# Designing a nanobody against HicB

An exposed strand edge poses a chemical problem: its backbone needs hydrogen-bond partners, while neighbouring nonpolar side chains are best shielded from water. This site on HicB, a protein from Gammaproteobacteria, combines such an edge with a helical face and scattered charges. All structures and binding effects described here are computed, not measured.

Target sequence: MKYKGYEAVIKFDENDDCLIGKVINIEAPTAIVFEAQSVAKLKTEFHAMIDFYLQICKEKNINPKKPMSGKMTIRMSSETHANLLATAHTQGMSANKFINNAIEQRLQS

Starting nanobody: DVQLVESGGGLVHPGGSLRLSCAASGRTFSIKAMGWFRQAPGKDREFVAAIFWRHGIPYYADSVQGRFTISRDNDKNSVYLQMNSLKPEDTAVYYCAADRYNIASDNLEFYDYWGRGTQVTVSS

Co-folded model of the target and the binder:
């Protein structure tokens, strides 16, 4: 579920017999969790928790951690950059797709 | 209000283990998250670990990930920090902290309640 750019995943907690939401695209170690007994209430709680987080940051003059955009800048050697472009071209894919495939493969280990 | 009391600090050799405890009393049903911060001499207080009170979901600083384990006991209104493979750089006063929000953060301003601290010394 999504709200104001923040994304959350839901899981069932057998021990407490409830639904738990966890925000997944906020920079660690900041973490926001919420709970409810139904999906409808969980959505309401998600919105309330994000609004509350933003309000507390405003009251305490804290810059809130923004949702991760999925964009970042990396630096690499000129040689690696050239090899990346050539290899991606040979495989018929964009550099962006090639990099994302490599990252996903590494994260699976 | 809410009062936090740490215990379990002490002197230990490098590679050793300690278990810290923090007991909460007072208006404890308002607590939503608890955590541990530490302050070495001459340094700022830094985040160590936090746990969401109801669900037991833990979060750790990178420097302690894999060595420290945070847990809680809702019946005793207590949080625990199991510290394994201790290093000299873990030497600090460890503070228990609690807040009224389901928000774990490395920012001290999110925590309304603080303990007095317990000394942990890792020395050969």
């Amino acid at each position: 579920m999504k709200y104001k750019g923040y994304e959350a995943v839901i899981k069932f907690d057998e021990n407490d017999d409830c639904l738990i939401g966890k925000v997944i695209n906020i920079e660690a170690p900041t973490a926001i969790v919420f709970e409810a007994q139904s999906v409808a209430k969980l959505k309401t709680e998600f919105h309330a928790m994000i609004d509350f987080y933003l309000q507390i940051c405003k009251e305490k003059n804290i810059n809130p951690k923004k949702p991760m955009s999925g964009k970042m800048t990396i630096r690499m050697s000129s040689e690696t950059h050239a090899n990346l472009l050539a290899t991606a071209h040979t495989q018929g894919m964009s550099a962006n797709k090639f990099i994302n495939n490599a990252i996903e493969q590494r994260l699976q280990s | 209000d809410v009062q936090l009391v740490e215990s379990g600090g002490g002197l230990v050799h490098p590679g050793g283990s300690l278990r810290l405890s923090c007991a909460a009393s007072g208006r404890t049903f308002s607590i939503k998250a608890m955590g541990w911060f530490r302050q070495a001499p001459g340094k700022d207080r830094e985040f160590v670990a936090a746990i969401f009170w109801r669900h037991g979901i833990p979060y750790y600083a990178d420097s302690v990930q894999g060595r420290f384990t945070i847990s809680r006991d809702n019946d005793k209104n207590s949080v625990y920090l199991q510290m394994n493979s201790l290093k000299p750089e873990d030497t600090a006063v460890y503070y228990c902290a609690a807040d009224r929000y389901n928000i774990a953060s490395d920012n001290l301003e999110f925590y309304d309640y603080w303990g007095r601290g317990t000394q942990v010394t890792v020395s050969s």

Numbering runs sequentially along each chain, without an antibody scheme. Mutations are always in the binder, and target residues are identified as such.

## The rim and the helical face

Round 1 tries Glu109→Ala. This CDR3 glutamate lies against target Lys60 and Ile62, with a backbone hydrogen bond to the lysine. If tested, the mutant should come out level with the running best, still the starting design. Alanine retains that bond and the Ile62 contact, so the carboxylate seems dispensable.

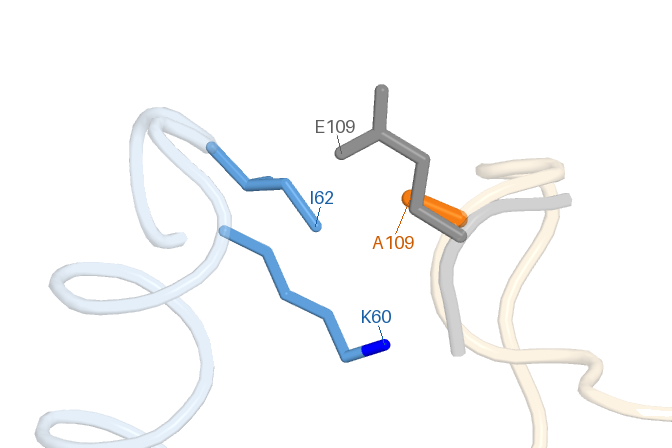
Glu109→Ala beside target Lys60 and Ile62, with the old side chain gray, the new one orange and the target's residues blue. Each close-up shows one of several predicted models, with close polar atoms joined by dashes; some don't hold up in repeat predictions, and the text doesn't count them.

Round 2 combines Arg54→Ser + Asn102→Val. Arg54, in CDR2, forms a salt bridge with target Glu35; Asn102, in CDR3, pairs backbone to backbone with target Val33. The variant is dropped, with weaker predicted binding. No reliable pose emerges, so blaming the missing arginine is only a guess.

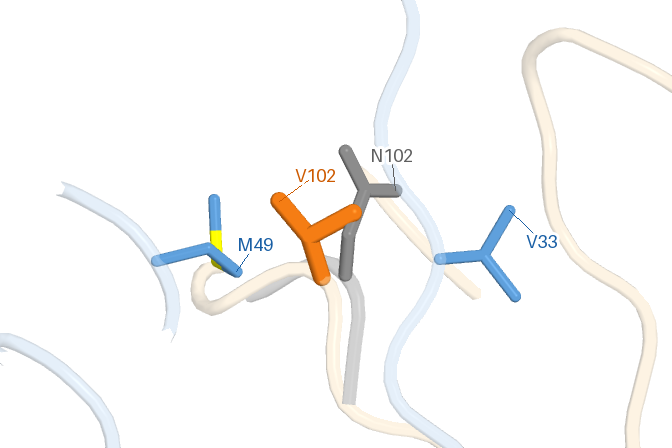
Asn102→Val near target Val33 and Met49.

Round 3 brings Tyr59→Arg + Tyr101→Lys + Asn102→Phe. Tyr59 hydrogen-bonds to target Lys22 and touches Ala31, Tyr101 rests on target Phe52 and Ile56, and Asn102 pairs with the strand. Placed in the running best, they leave predicted binding about where it was. Arg59 approaches the like-charged target Lys22 and Lys101 loses target Ile56, but Phe102 reaches target Glu35. Gains and losses may cancel.

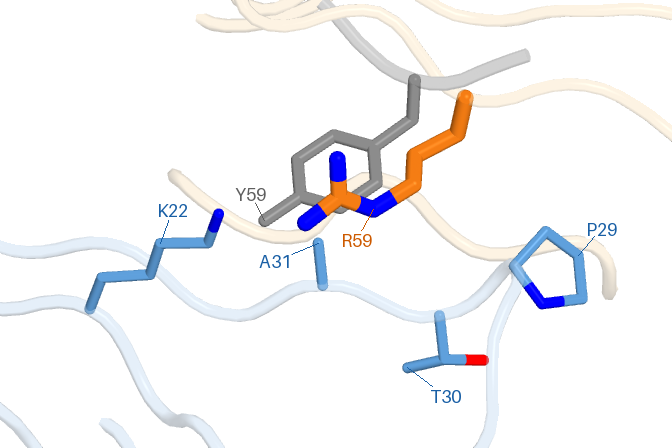
Tyr59→Arg among target Lys22, Pro29 and Ala31.

Round 4 pairs Ile103→Val + Glu109→Ala. Ile103 nestles among target Ile32, Met49 and Tyr53, while Glu109 sits by target Lys60. The pair should finish level with the running best. Valine keeps only target Ile32, a loss that surprisingly carries no evident cost.

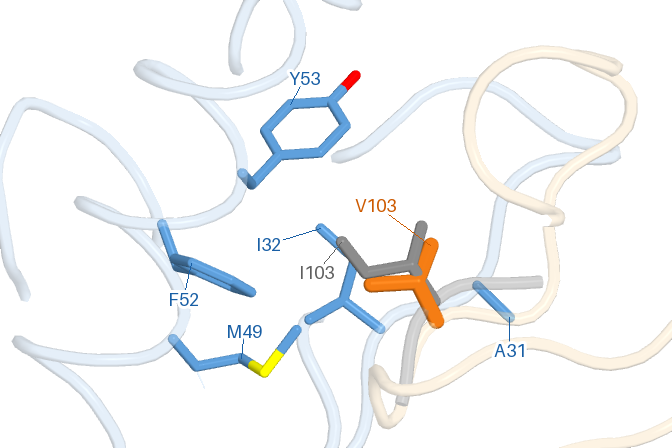
Ile103→Val facing target Ile32, Met49 and Tyr53.

## The strand edge and CDR2

Round 5 tries Ala104→Val, where the backbone hydrogen-bonds to that of target Ala31. This variant is a keeper, predicted to bind better, and becomes the running best. The bond persists, and binder Glu109 gains a salt bridge with target Lys60. Valine adds no packing of its own; its β-branching may favor the extended backbone that pairing requires.

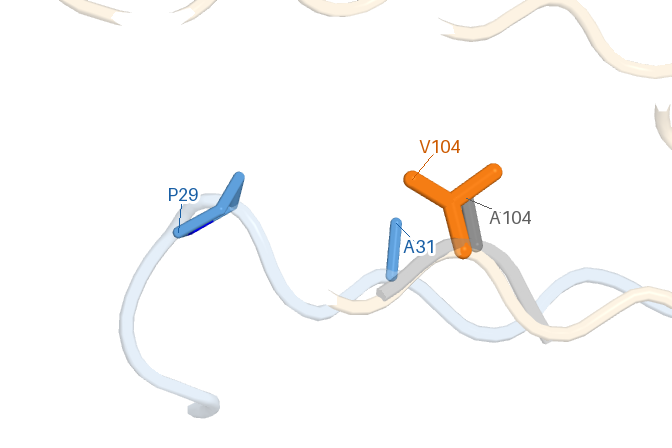
Ala104→Val near target Pro29 and Ala31.

Round 6 makes Phe52→Tyr in CDR2, where the binder's ring covers target Ala31 and Val33. The mutation shifts predicted binding unfavorably. The hydroxyl bonds to the target Ala31 backbone, but the Glu109 salt bridge and Asn102's packing on target Val33 disappear. Accommodating the hydroxyl may disturb the fit.

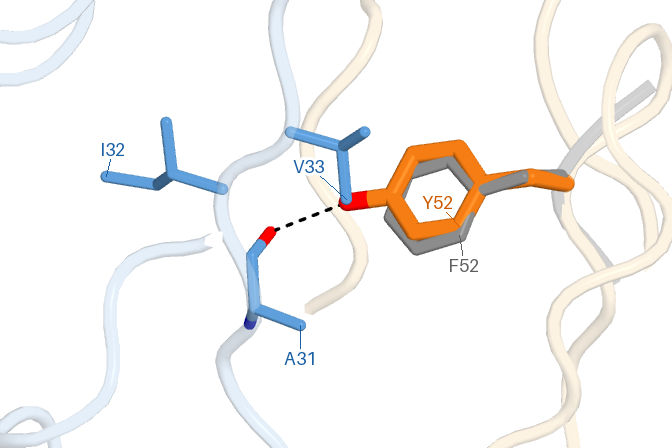
Phe52→Tyr over target Ala31, Ile32 and Val33.

Round 7 combines His55→Asp + Tyr59→Asp. His55 touches target Ile20 and hydrogen-bonds to target Asp16 and Glu35; Tyr59 bonds to target Lys22. If tested, this design should fall behind the running best. Those bonds vanish, with Asp55 only grazing the surface and Asp59 resting on target Pro29. A carboxylate at 55 probably suits its acidic surroundings poorly.

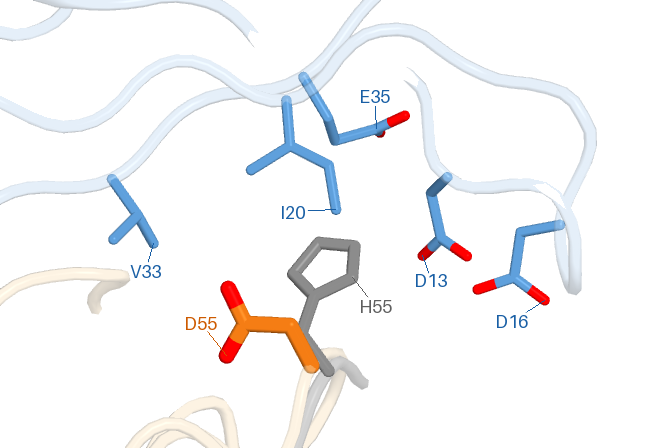
His55→Asp near target Asp13, Asp16, Ile20 and Glu35.

Round 8 pairs Tyr59→Met + Glu109→Ala, replacing the hydrogen-bond partner of target Lys22 and the salt-bridge partner of target Lys60. The variant is predicted to bind better, and both mutations carry forward. Met59 lies across target Pro29 and Ala31, and Ala109 bonds to target Lys60 through the backbone. Flexible, nonpolar methionine plausibly suits this loop, although it is never tried alone.

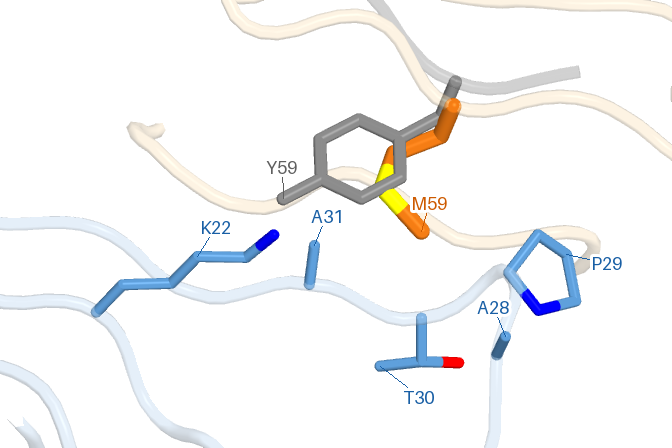
Tyr59→Met beside target Lys22, Pro29 and Ala31.

Round 9 revisits Phe52→Tyr, with the original ring still on target Ala31 and Val33. In the new running best, it shifts predicted binding sharply downward. The hydroxyl again finds the target Ala31 backbone, but that bond may not repay the cost of stripping away water.

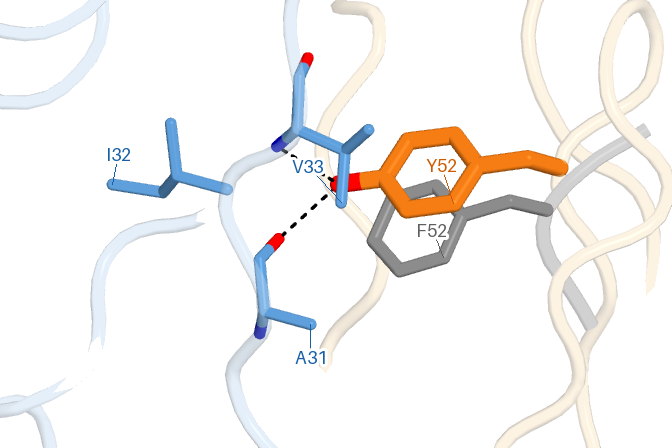
Phe52→Tyr against target Ala31, Ile32 and Val33.

## The helix contacts and the aromatic ring in CDR2

Round 10 brings Ala33→Thr + Asp99→Asn + Phe110→Leu. Ala33, in CDR1, and Asp99, in CDR3, have no consistent target contact; Phe110 spans target Tyr53, Ile56, Cys57 and Ile62. The combination should come out ahead, and it becomes the running best. Leu110 touches just the isoleucines, while Thr33 and Asn99 make no lasting contact. A smaller side chain may fit more easily, or the other mutations may settle the loops; the credit cannot be divided.

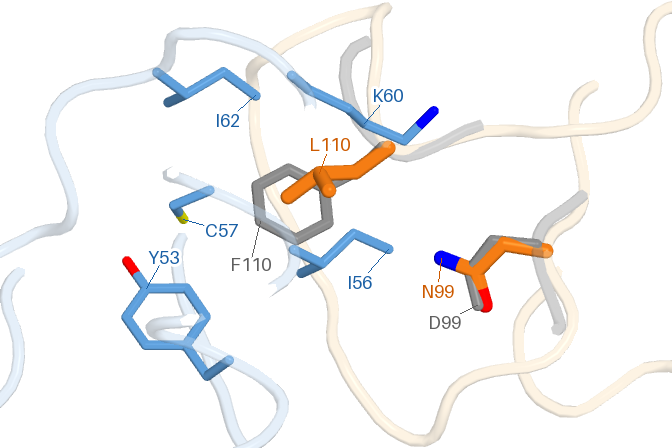
Phe110→Leu and Asp99→Asn, with target Tyr53, Ile56, Cys57 and Ile62.

Round 11 combines Phe52→Leu + Ile103→Val + Asp106→Met. Binder Phe52 now covers target Ala31, Ile32 and Val33; Ile103 meets target Ile32, Met49, Phe52 and Tyr53; Asp106 touches target Pro29. This variant is dropped, with far weaker predicted binding. Met106 retains its contact, but Leu52 keeps only target Val33, and Val103 loses target Met49 and Phe52. Since valine was tolerated earlier, losing the ring is a plausible but unproven cause.

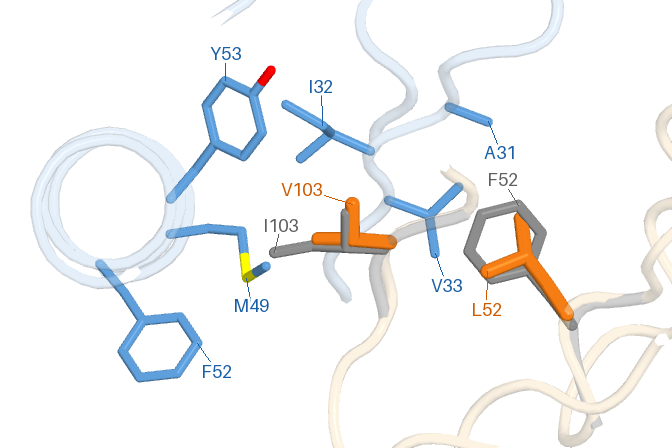
Ile103→Val and Phe52→Leu near target Ala31, Ile32, Val33 and Met49.

Round 12 places Phe52→Tyr in this background, where the ring spans target Ala31 through Val33. Predicted binding falls steeply. The hydroxyl bonds to the backbone of target Ala31 and Ile32, while binder Asn102 loses its packing on target Val33. Added hydrogen bonds apparently cannot offset a poorer fit.

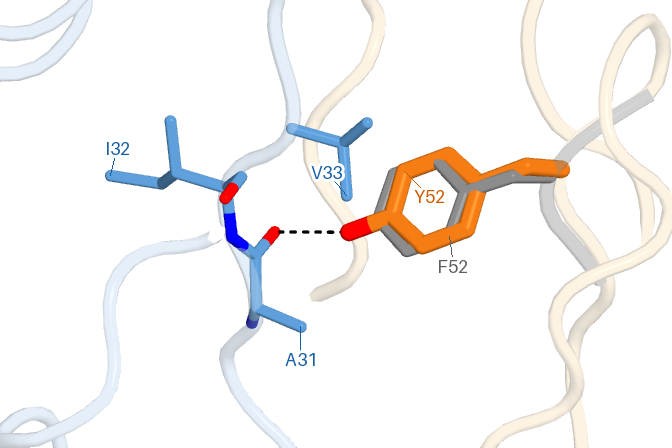
Phe52→Tyr alongside target Ala31, Ile32 and Val33.

Round 13 tries Pro58→Thr, at a CDR2 position without stable target contact. It should come out level with the running best. Threonine also stays clear of the target, suggesting that the loop can manage without proline's rigidity.

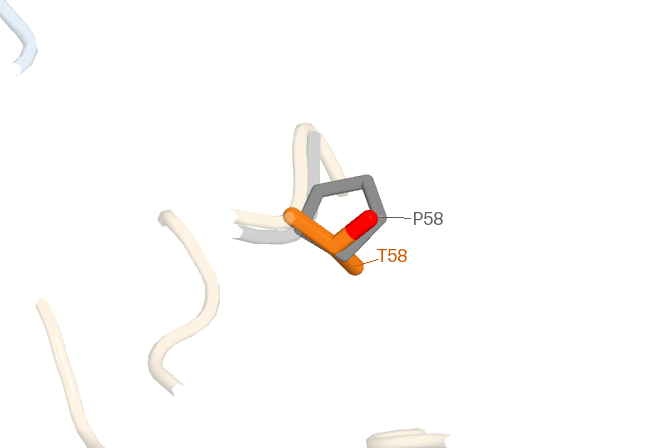
Pro58→Thr, with no target residue close enough to draw.

Round 14 pairs Ile57→Val + Leu110→Ile. Ile57 brushes target Lys22 and Val33, and Leu110 contacts target Ile56 and Ile62. The variant is predicted to bind worse and is dropped. Val57 skims only the lysine, and both Ile110 and Tyr101 lose target Ile56. Branching nearer the backbone at 110 may spoil the fit against the helix.

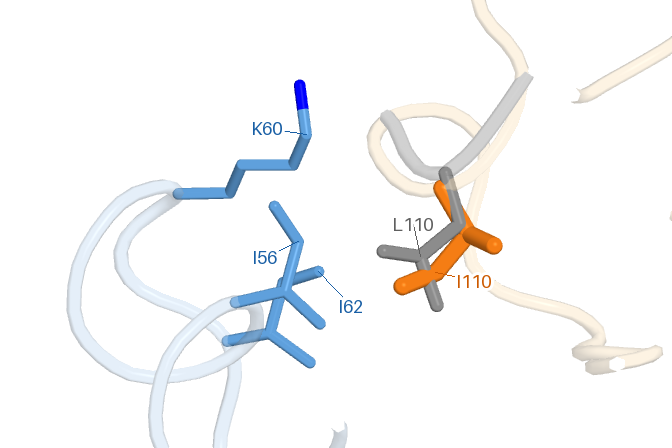
Leu110→Ile near target Ile56, Lys60 and Ile62.

## Along CDR3

Round 15 brings Ile57→Val + Ser105→Arg + Ala109→Val. Ile57 and Ser105 lie at the fringe, the serine just reaching target Thr30, while Ala109 bonds to target Lys60. Together they shift predicted binding strongly for the worse. Arg105 hydrogen-bonds to target Tyr53 and the Asn63 backbone but comes close to target Lys65, and Val109 loses the backbone bond. Charge repulsion and that loss may both contribute.

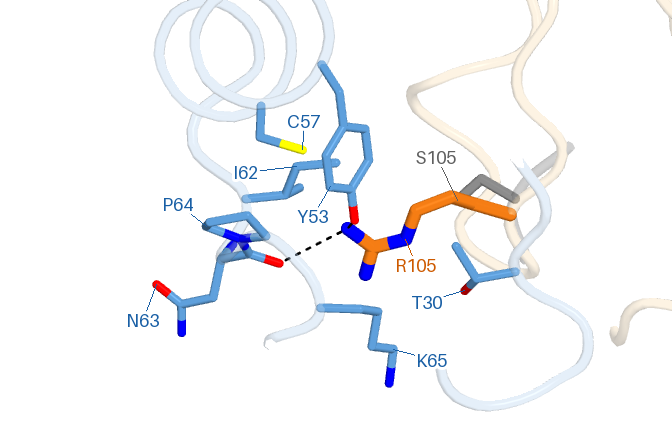
Ser105→Arg among target Thr30, Tyr53, Asn63 and Lys65.

Round 16 combines Arg54→Met + Asn102→Trp + Asn107→Met, replacing residues that contact target Glu35, Val33 and Ile62, respectively. If tested, it should trail the running best by a wide margin. Met107 keeps its contact, but the Glu35 salt bridge is gone. Trp102 reaches target Met49 as Ile103 loses target Met49 and Phe52, suggesting crowding.

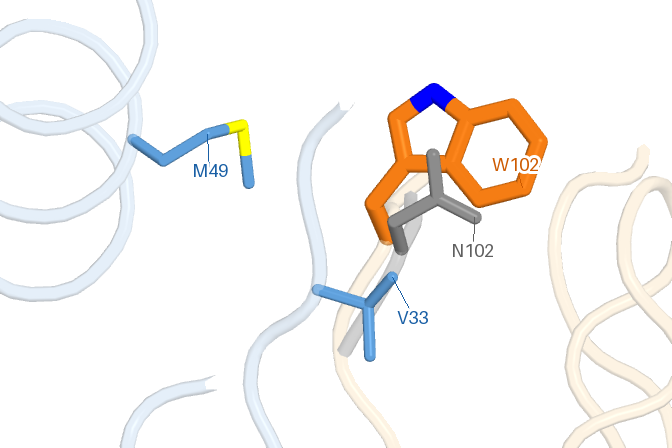
Asn102→Trp beside target Val33 and Met49.

Round 17 pairs Val104→Phe + Asn107→Arg. Val104 bonds to the target Ala31 backbone, and Asn107 leans on target Ile62. The variant is dropped: its predicted binding is far weaker. Phe104 adds packing on target Ala31 and Arg107 bonds to the target Asn63 backbone, so the contacts do not explain the decline. Bulk, or positive charge near the target's lysines, may be responsible.

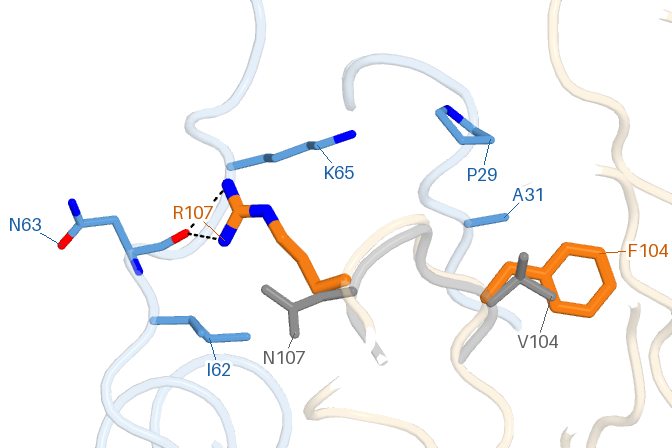
Val104→Phe and Asn107→Arg near target Ala31, Ile62, Asn63 and Lys65.

Round 18 tries Arg100→Lys + Asn107→Ser. Arg100 has no regular target partner, and Asn107 touches target Ile62. The pair leaves predicted binding essentially unchanged. Lysine stays off the target and serine preserves the contact, so a small polar residue seems sufficient at 107.

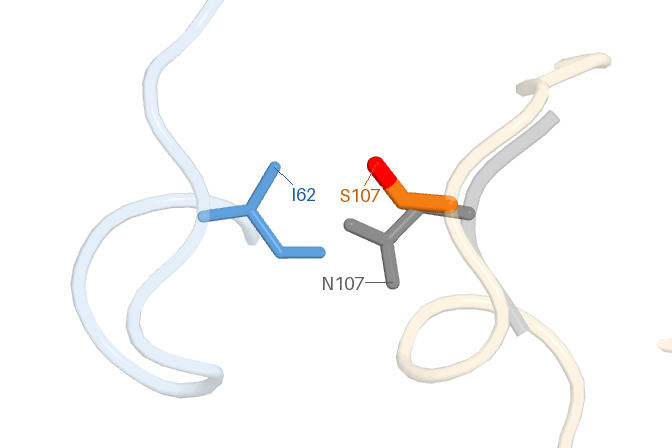
Asn107→Ser next to target Ile62.

Round 19 combines Asn102→Met + Ile103→Trp, at the pairing with target Val33 and in the patch formed by target Ile32, Met49, Phe52 and Tyr53. It should come out behind the running best. Met102 reaches target Met49 and Trp103 reaches target Ile56, but binder Tyr101 and Leu110 both lose Ile56. The indole may simply displace its neighbours.

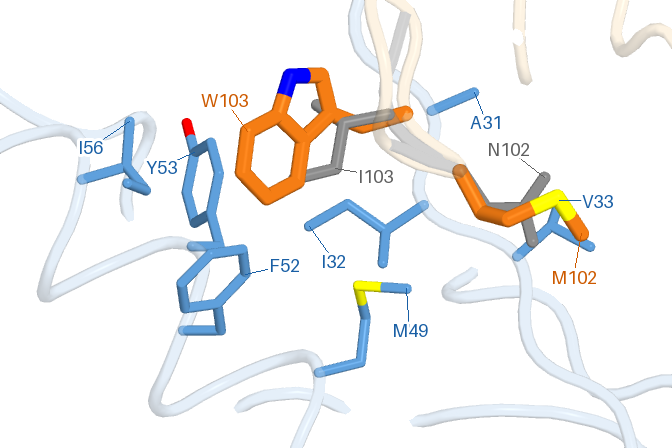
Ile103→Trp and Asn102→Met against target Val33, Met49, Tyr53 and Ile56.

## What this site asks of a binder

The best design comes from round 10 and carries Ala33→Thr + Tyr59→Met + Asp99→Asn + Ala104→Val + Glu109→Ala + Phe110→Leu. It is predicted to bind far better than the start, with moderate confidence in the modelled interface.

Its sequence: DVQLVESGGGLVHPGGSLRLSCAASGRTFSIKTMGWFRQAPGKDREFVAAIFWRHGIPMYADSVQGRFTISRDNDKNSVYLQMNSLKPEDTAVYYCAANRYNIVSDNLALYDYWGRGTQVTVSS

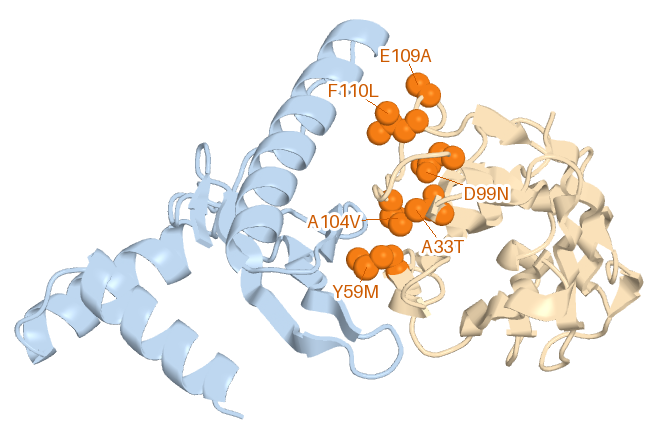
The whole final complex, with the target pale blue, the binder pale orange and side chains that differ from the start as orange spheres.

The predictions favor backbone pairing from binder positions 102 and 104 to target Val33 and Ala31, with valine at 104. Beside it they favor nonpolar cover: phenylalanine at 52 on the strand and methionine at 59 on the adjoining loop. Against the helix, the preferred arrangement has Tyr101, medium-sized aliphatic residues at 103 and 110, and a small alanine at 109. Arg54 and His55 complement target Glu35, and every variant replacing either fares worse, although always alongside other mutations.

The clearest thing to avoid is tyrosine at 52. With less certainty, the predictions also disfavor tryptophan at 102 or 103, phenylalanine at 104, aspartate at 55 and arginine at 105 or 107. In these models, additional contacts often accompany weaker binding, so each must be weighed against what it buries, repels or displaces.